The target is a PCI domain-containing protein from leotiomyceta, possibly a single domain of it: MEQIKALNALEPFLALTKSATSPRAVIDLITRATAAPGTYIFTELLLTPQIQALSTGTPEQAAYLTLLEIFSYGTYIDYTSNPSLPTLSPAQTLKLRQLSFLTLAKILPT

The starting binder is a nanobody, numbered sequentially along its chain: DVQLQESGGGLVQAGGSLRLSCAASGSSISNYSVGWWRQAPGKEREFVARIPLAGIQLLADSVKGRFTISIDSAENTLALQMNRLKPEDTAVYYCFARNSSHYWGQGTQVTVSS

This is the structural model for those sequences.
């Protein structure tokens, strides 16, 4: 139930990412998806070709890929340990702390 | 700087298996986010599998359950085990490494006949 609701909340971002034609648009979608209410499981987004293509781009582009990886399977400590990552908004910070608690409890699916 | 060289490609029948290897030289492979990309004729290069620096295996949905990616630190190599191959897997497979810069191998051809 919760997994289906989380996938539904991510669906608009998945659709936009699949149609994105620039790395700037993909970076913006990462920021929006990780801040959005109701999004908690990011693996489907992470595995899209457009997101993975950031690994072949600029250092900034690769940093946003790393950020989404942290939201997908990392913790807040992984974020604070890497000073080269983009600054989080308050909404993103809250979400990552919530996700970090679930990850450490081994409740969150991979 | 790291130099990457792929091997293990070839012709295989559908349902078969191949193991690709990527030898890294000039630097330890453990210093990089590493992975495999592929390019079929007339298509853009696409993600296949990656090991981020954190050691998690990421696999594209189209290969999940069939492909396995691994690092052999002692041999300084990256491997892609490809099982239950389909004609759709036919492509040039490229080894890829990333830190602040990125590096590509020259590619190895995989051809899956029906």
């Amino acid at each position: 139930m919760e997994q289906i609701k989380a996938l539904n909340a991510l669906e608009p971002f998945l659709a936009l990412t699949k149609s994105a034609t620039s790395p700037r648009a993909v970076i913006d979608l990462i920021t929006r998806a990780t801040a959005a209410p109701g999004t908690y499981i990011f693996t489907e987004l992470l595995l899209t070709p457009q997101i993975q293509a950031l690994s072949t781009g600029t250092p900034e582009q690769a940093a946003y890929l790393t950020l989404l990886e942290i939201f997908s399977y990392g913790t807040y400590i992984d974020y604070t340990s890497n000073p080269s990552l983009p600054t989080l908004s308050p909404a993103q910070t809250l979400k990552l702390r919530q996700l970090s608690f679930l990850t450490l409890a081994k409740i969150l699916p991979t | 700087d790291v130099q990457l060289q792929e091997s293990g490609g070839g012709l295989v029948q559908a349902g078969g298996s191949l193991r690709l290897s990527c030898a890294a030289s000039g630097s330890s492979i453990s210093n990089y986010s590493v992975g495999w990309w592929r390019q079929a004729p007339g298509k853009e290069r696409e993600f296949v599998a990656r090991i981020p620096l954190a050691g998690i295996q990421l696999l594209a949905d189209s290969v999940k359950g069939r492909f396995t990616i691994s690092i052999d630190s002692a041999e300084n190599t990256l491997a892609l085990q490809m099982n239950r191959l389909k004609p759709e897997d036919t492509a040039v497979y490229y080894c890829f490494a990333r830190n602040s810069s990125h590096y590509w191998g020259q590619g190895t051809q995989v051809t899956v006949s029906s």

All structures and binding outcomes here are computed predictions, not measurements.

Is the interaction with the target likely to be reinforced by F96V? No, it is likely to be severely undermined. In the starting design, the CDR3 residue F96 packs against the target's helical S55 and T56. With valine there, the model cannot place the binder reliably, which suggests that the broad aromatic ring supplies a surface the short side chain cannot. The starting design remains the current lead, meaning the best so far.

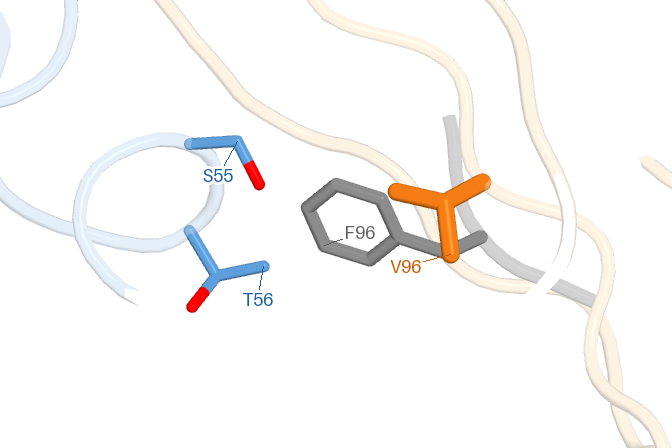
F96V beside the target's S55 and T56, with the old side chain in gray, the new one in orange and target residues in blue. Each close-up shows one of several predicted models, with close polar atoms joined by dashes; the discussion ignores those that don't recur across predictions.

Is the L58T variant predicted to strengthen or weaken binding? It is predicted to weaken it greatly. The binder's L58, in CDR2, rests on the target's L46 and L47, whereas the threonine variant finds no convincing binding mode. Leucine against leucine buries nonpolar surface, and a shorter, more polar residue probably leaves that patch poorly covered. L58 stays.

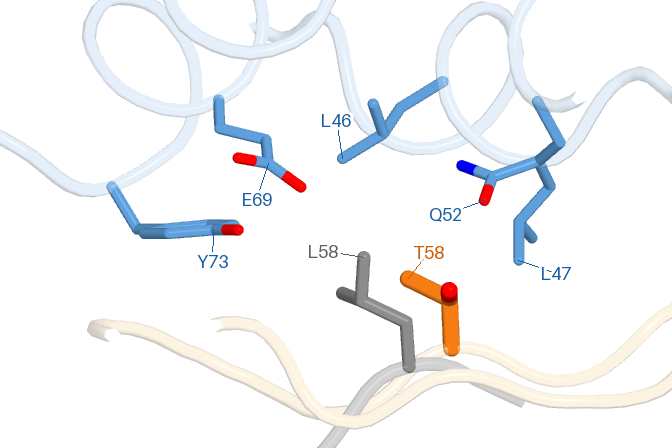
L58T with the target's L46, L47, Q52, E69 and Y73.

Good or bad for predicted binding: F96S? Bad. The ring that lay against the target's S55 and T56 is gone, and the binder's placement again becomes uncertain. Serine could in principle hydrogen-bond to these hydroxyl-bearing residues, but it seems too small to replace the packing. The swap is dropped.

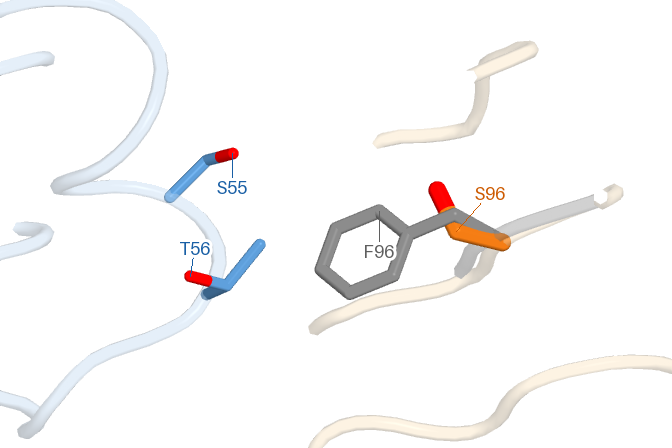
F96S laid onto the earlier design's pose, with the target's S55 and T56.

Would ordering S100D be expected to give a better binder than the current lead? Yes, a better one is predicted. This CDR3 position only grazes the target's P59, whether it holds serine or aspartate. The swap adds a negative charge, but the contacts do not explain the gain. The S100D variant becomes the current lead.

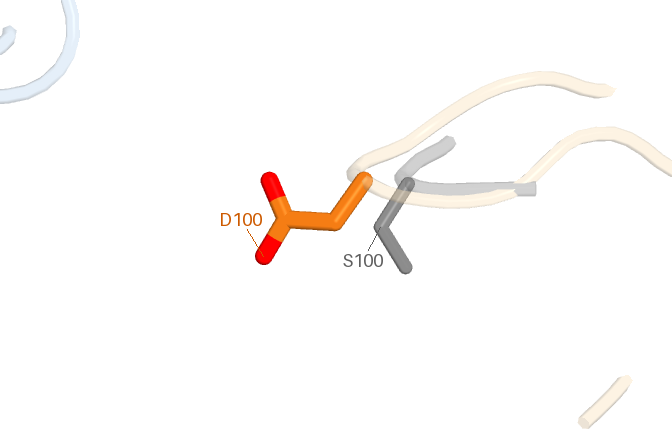
S100D, with no target residue near enough to be drawn.

Is the interaction likely to be reinforced by F96P? No, it is likely to be badly undermined. The packing of F96 on the target's S55 and T56 gives way to a complex that cannot be modelled with confidence. Proline may also disturb the backbone, but the simplest reading across valine, serine and proline is that none fills the space of the ring. F96 is kept.

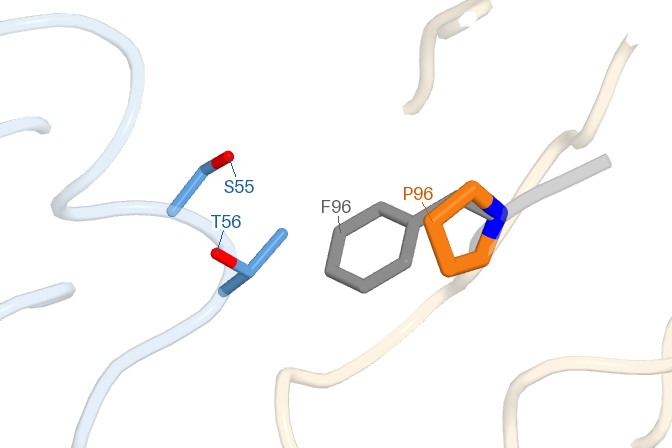
F96P with the target's S55 and T56.

Is the I56M variant predicted to strengthen or weaken binding? It is predicted to weaken it. The binder's I56, in CDR2, packs against the target's Y73, while methionine only brushes it. Both are hydrophobic, so the difference is probably shape: branched isoleucine offers the tyrosine a compact surface, whereas methionine is slender and flexible. I56 stays.

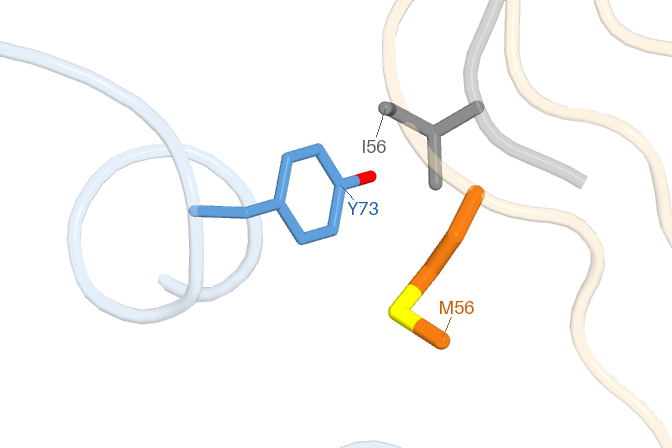
I56M with the target's Y73.

Good or bad for predicted binding: G55R? Good. Neither glycine nor arginine holds a consistent target contact at this CDR2 position in these models, and the binder's nearby P52 loses its packing on the target's E69. Replacing glycine restricts the backbone and here adds a positive charge, but the contacts give no clear reason for the improvement. The current lead now carries S100D/G55R.

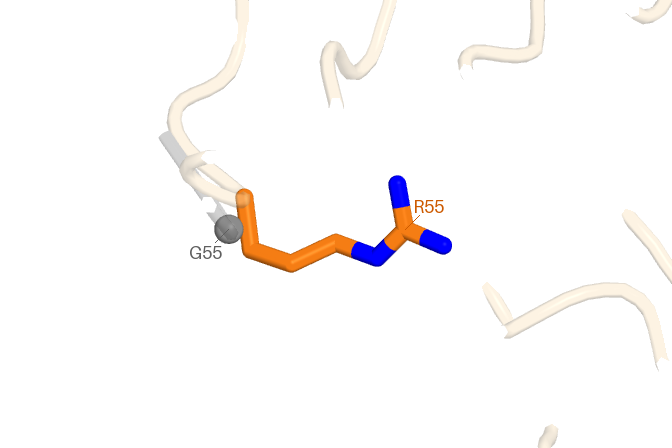
G55R, with no target residue close enough to show.

Would ordering Y32N be expected to give a better binder? No, a worse one is predicted. Neither residue makes a lasting target contact from this CDR1 position, so the interface does not account for the loss. The tyrosine may help support the binder's own loops, and it is retained.

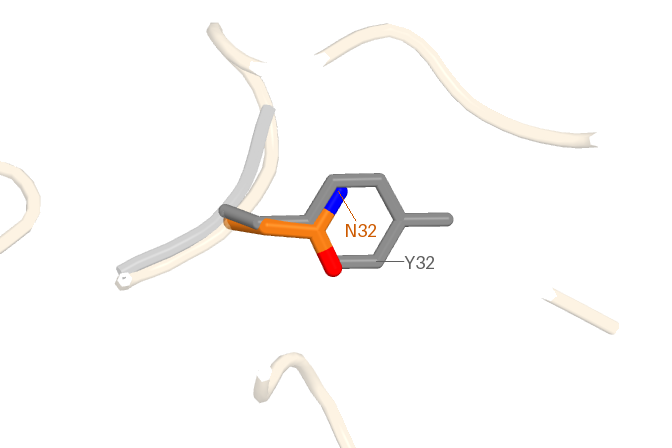
Y32N, with no target residue within drawing range.

Is the interaction likely to be reinforced by S33E? No, it is likely to be strongly undermined. The CDR1 residue S33 has no regular contact with the target, yet glutamate leaves the model without a dependable binding arrangement. A longer, charged side chain may be hard to accommodate where a small serine fits. The current lead is unchanged.

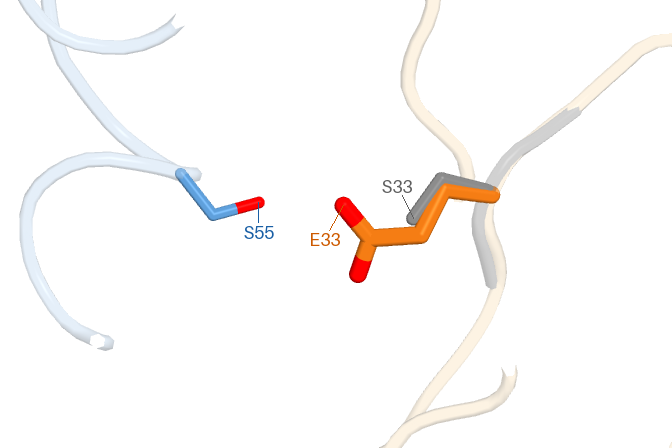
S33E laid onto the earlier design's pose, with the target's S55.

Is the R98N variant predicted to strengthen or weaken binding? It is predicted to weaken it sharply. From CDR3, R98 hydrogen-bonds to the target's backbone at S55 and G57, where a helix runs into a loop. With asparagine, no reliable complex emerges. Helix ends often expose carbonyl oxygens that suit arginine's positively charged tip, and asparagine probably lacks the reach to do the same job. R98 stays.

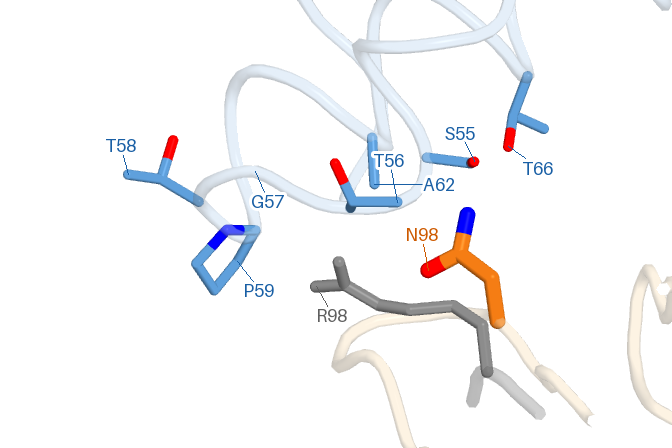
R98N with the target's S55, T56, G57, T58, P59, A62 and T66.

Good or bad for predicted binding: P52A? Good. In the current lead, the CDR2 residue P52 only skims the target's E69 and Y73, whereas alanine packs against E69. The binder's neighboring L53 also gains packing on the target's E69, I70 and Y73, while the binder's A54 gives up its contact with Y73. Removing the rigid proline plausibly lets the loop settle with its leucine against the target helix. The current lead becomes S100D/G55R/P52A.

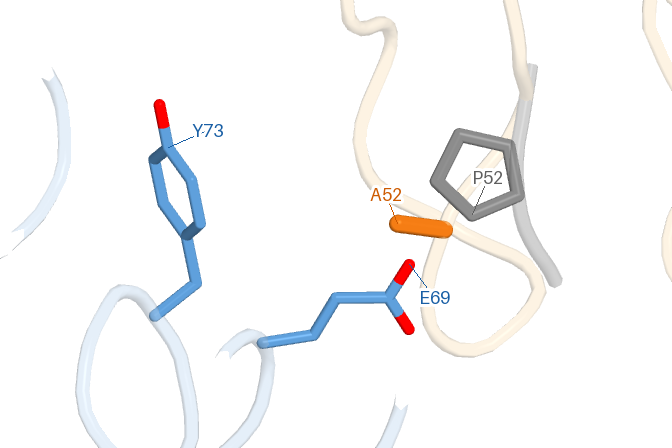
P52A with the target's E69 and Y73.

Would ordering I29L be expected to give a better binder? No, an equivalent one is predicted. The swap exchanges hydrophobic side chains of the same size at a CDR1 position where neither engages the target consistently. It is not carried forward.

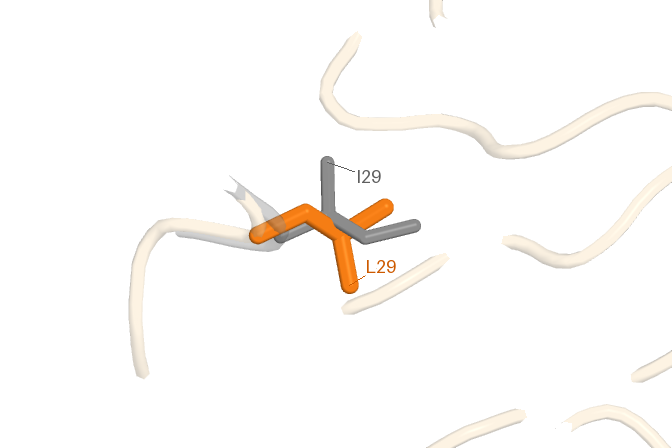
I29L, with no target residue near enough to be drawn.

Is the interaction likely to be reinforced by S101G? No, it is likely left much as it is. This CDR3 position has no persistent target contact before or after, so the serine's hydroxyl appears to contribute little. The current lead keeps S101.

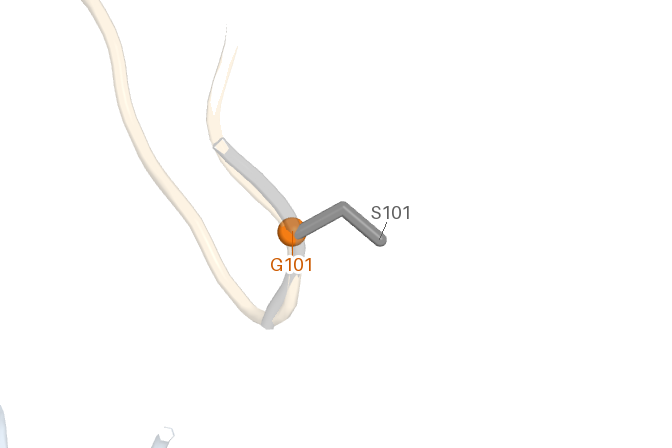
S101G, with no target residue close enough to show.

Is S33E, now made on the lead that includes P52A, predicted to strengthen or weaken binding? It is predicted to weaken it. Where serine has no stable contact, glutamate makes only a glancing one with the target's T66. The penalty is smaller than before, but both results suggest that this spot suits a long acidic side chain poorly, perhaps because its charge finds no partner. S33 stays.

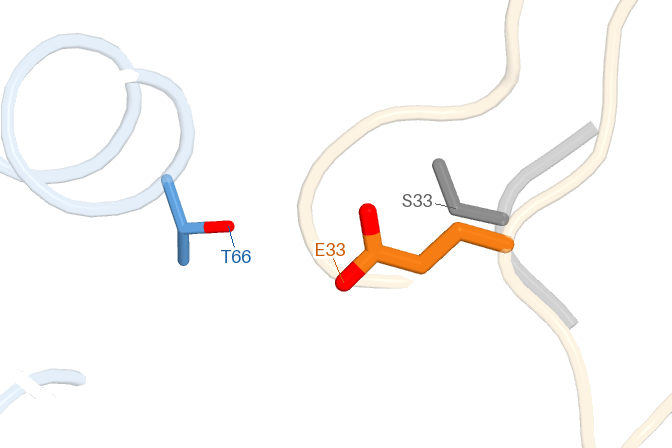
S33E with the target's T66.

Good or bad for predicted binding: L59F? Neither. At this CDR2 position, leucine and phenylalanine both make only marginal contact with the target's L47, so the larger ring appears to add little useful surface. The binder's L53 also loses its packing on the target's Y73, without an evident net cost. The swap is not adopted.

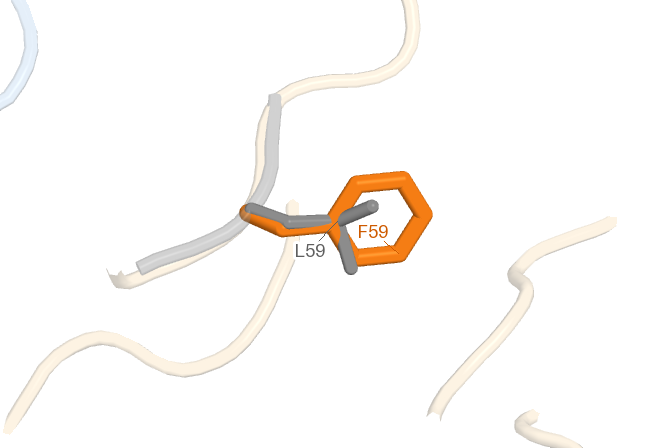
L59F, with no target residue within drawing range.

Would ordering H102A be expected to give a better binder? No, the prediction is about the same. In the starting design, this CDR3 histidine hydrogen-bonds to the backbone of the target's T56, but in the current lead it only brushes T56 and G57. Alanine has no regular contact, so the swap seems to remove something already peripheral. H102 remains.

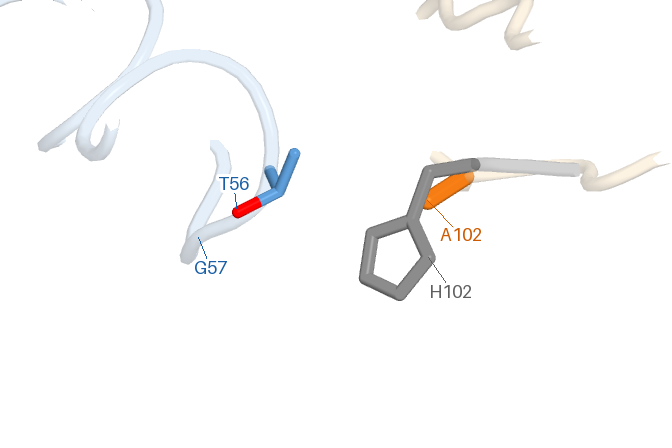
H102A with the target's T56 and G57.

Is the interaction likely to be reinforced by A54K? No, it is likely to be little changed. In the current lead, this CDR2 alanine no longer contacts the target steadily, and lysine finds no lasting partner either. Its added length and charge are probably accommodated in solvent. The swap is left out.

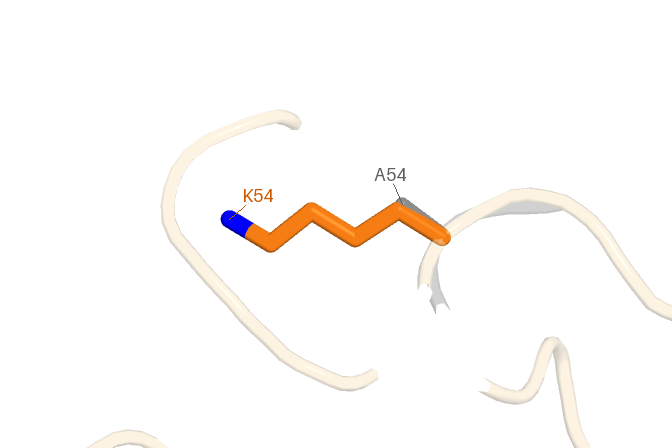
A54K, with no target residue near enough to be drawn.

Is the D100T variant predicted to strengthen or weaken binding? Neither; predicted binding stays about the same. Threonine, like aspartate, just grazes the target's P59 from CDR3. Since a neutral residue does about as well, the earlier gain from S100D probably does not hinge on negative charge. D100 is kept.

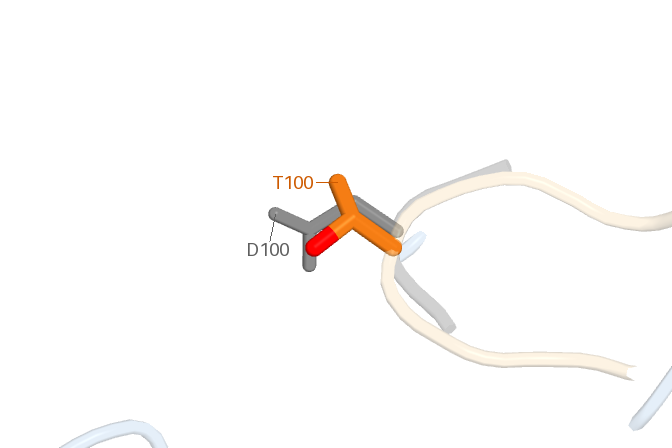
D100T, with no target residue close enough to show.

The best design overall carries P52A/G55R/S100D and is predicted to bind far better than the start, with a confidently modelled interface: DVQLQESGGGLVQAGGSLRLSCAASGSSISNYSVGWWRQAPGKEREFVARIALARIQLLADSVKGRFTISIDSAENTLALQMNRLKPEDTAVYYCFARNDSHYWGQGTQVTVSS

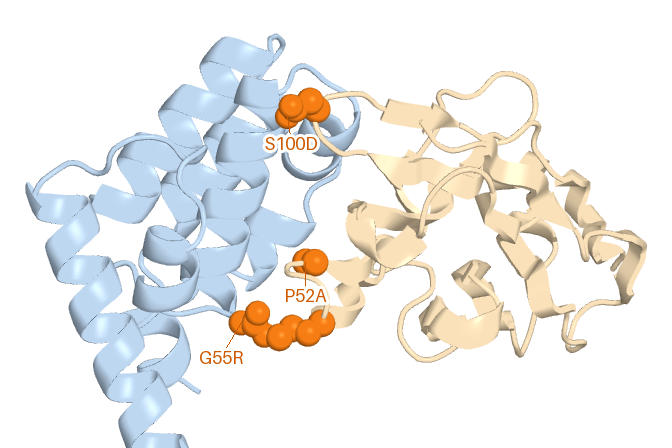
The whole final complex, with the target in pale blue, the binder in pale orange and the side chains that differ from the start as orange spheres.

The predictions favor a binder that covers the target's Q52, S55 and T56 with large side chains. The binder's F96 lies on S55 and T56, and every smaller replacement tried weakens predicted binding. R98 supplies long-reaching hydrogen bonds to the target's S55 and G57 backbone and packs on its A62. The framework residues W37, F47 and W104 add aromatic packing on Q52 or T56, while the binder's R50 hydrogen-bonds to Q52 and forms a salt bridge with the target's E69; none of these binder positions was varied.

In CDR2, the predictions favor well-fitted hydrophobic residues: L58 on the target's L46, L47 and Y73, branched I56 on Y73, and a small A52 that appears to let L53 reach E69, I70 and Y73. In the final model, the binder's R55 forms a salt bridge with the target's D78, although that contact is not evident when the swap is first made.

The modelled results argue against shrinking the binder's F96 or R98, putting threonine at 58 or methionine at 56, replacing Y32 with asparagine, or placing glutamate at 33. Aspartate and threonine serve about equally at binder position 100, and positions 29, 54, 59, 101 and 102 tolerate the swaps tried without a predicted gain.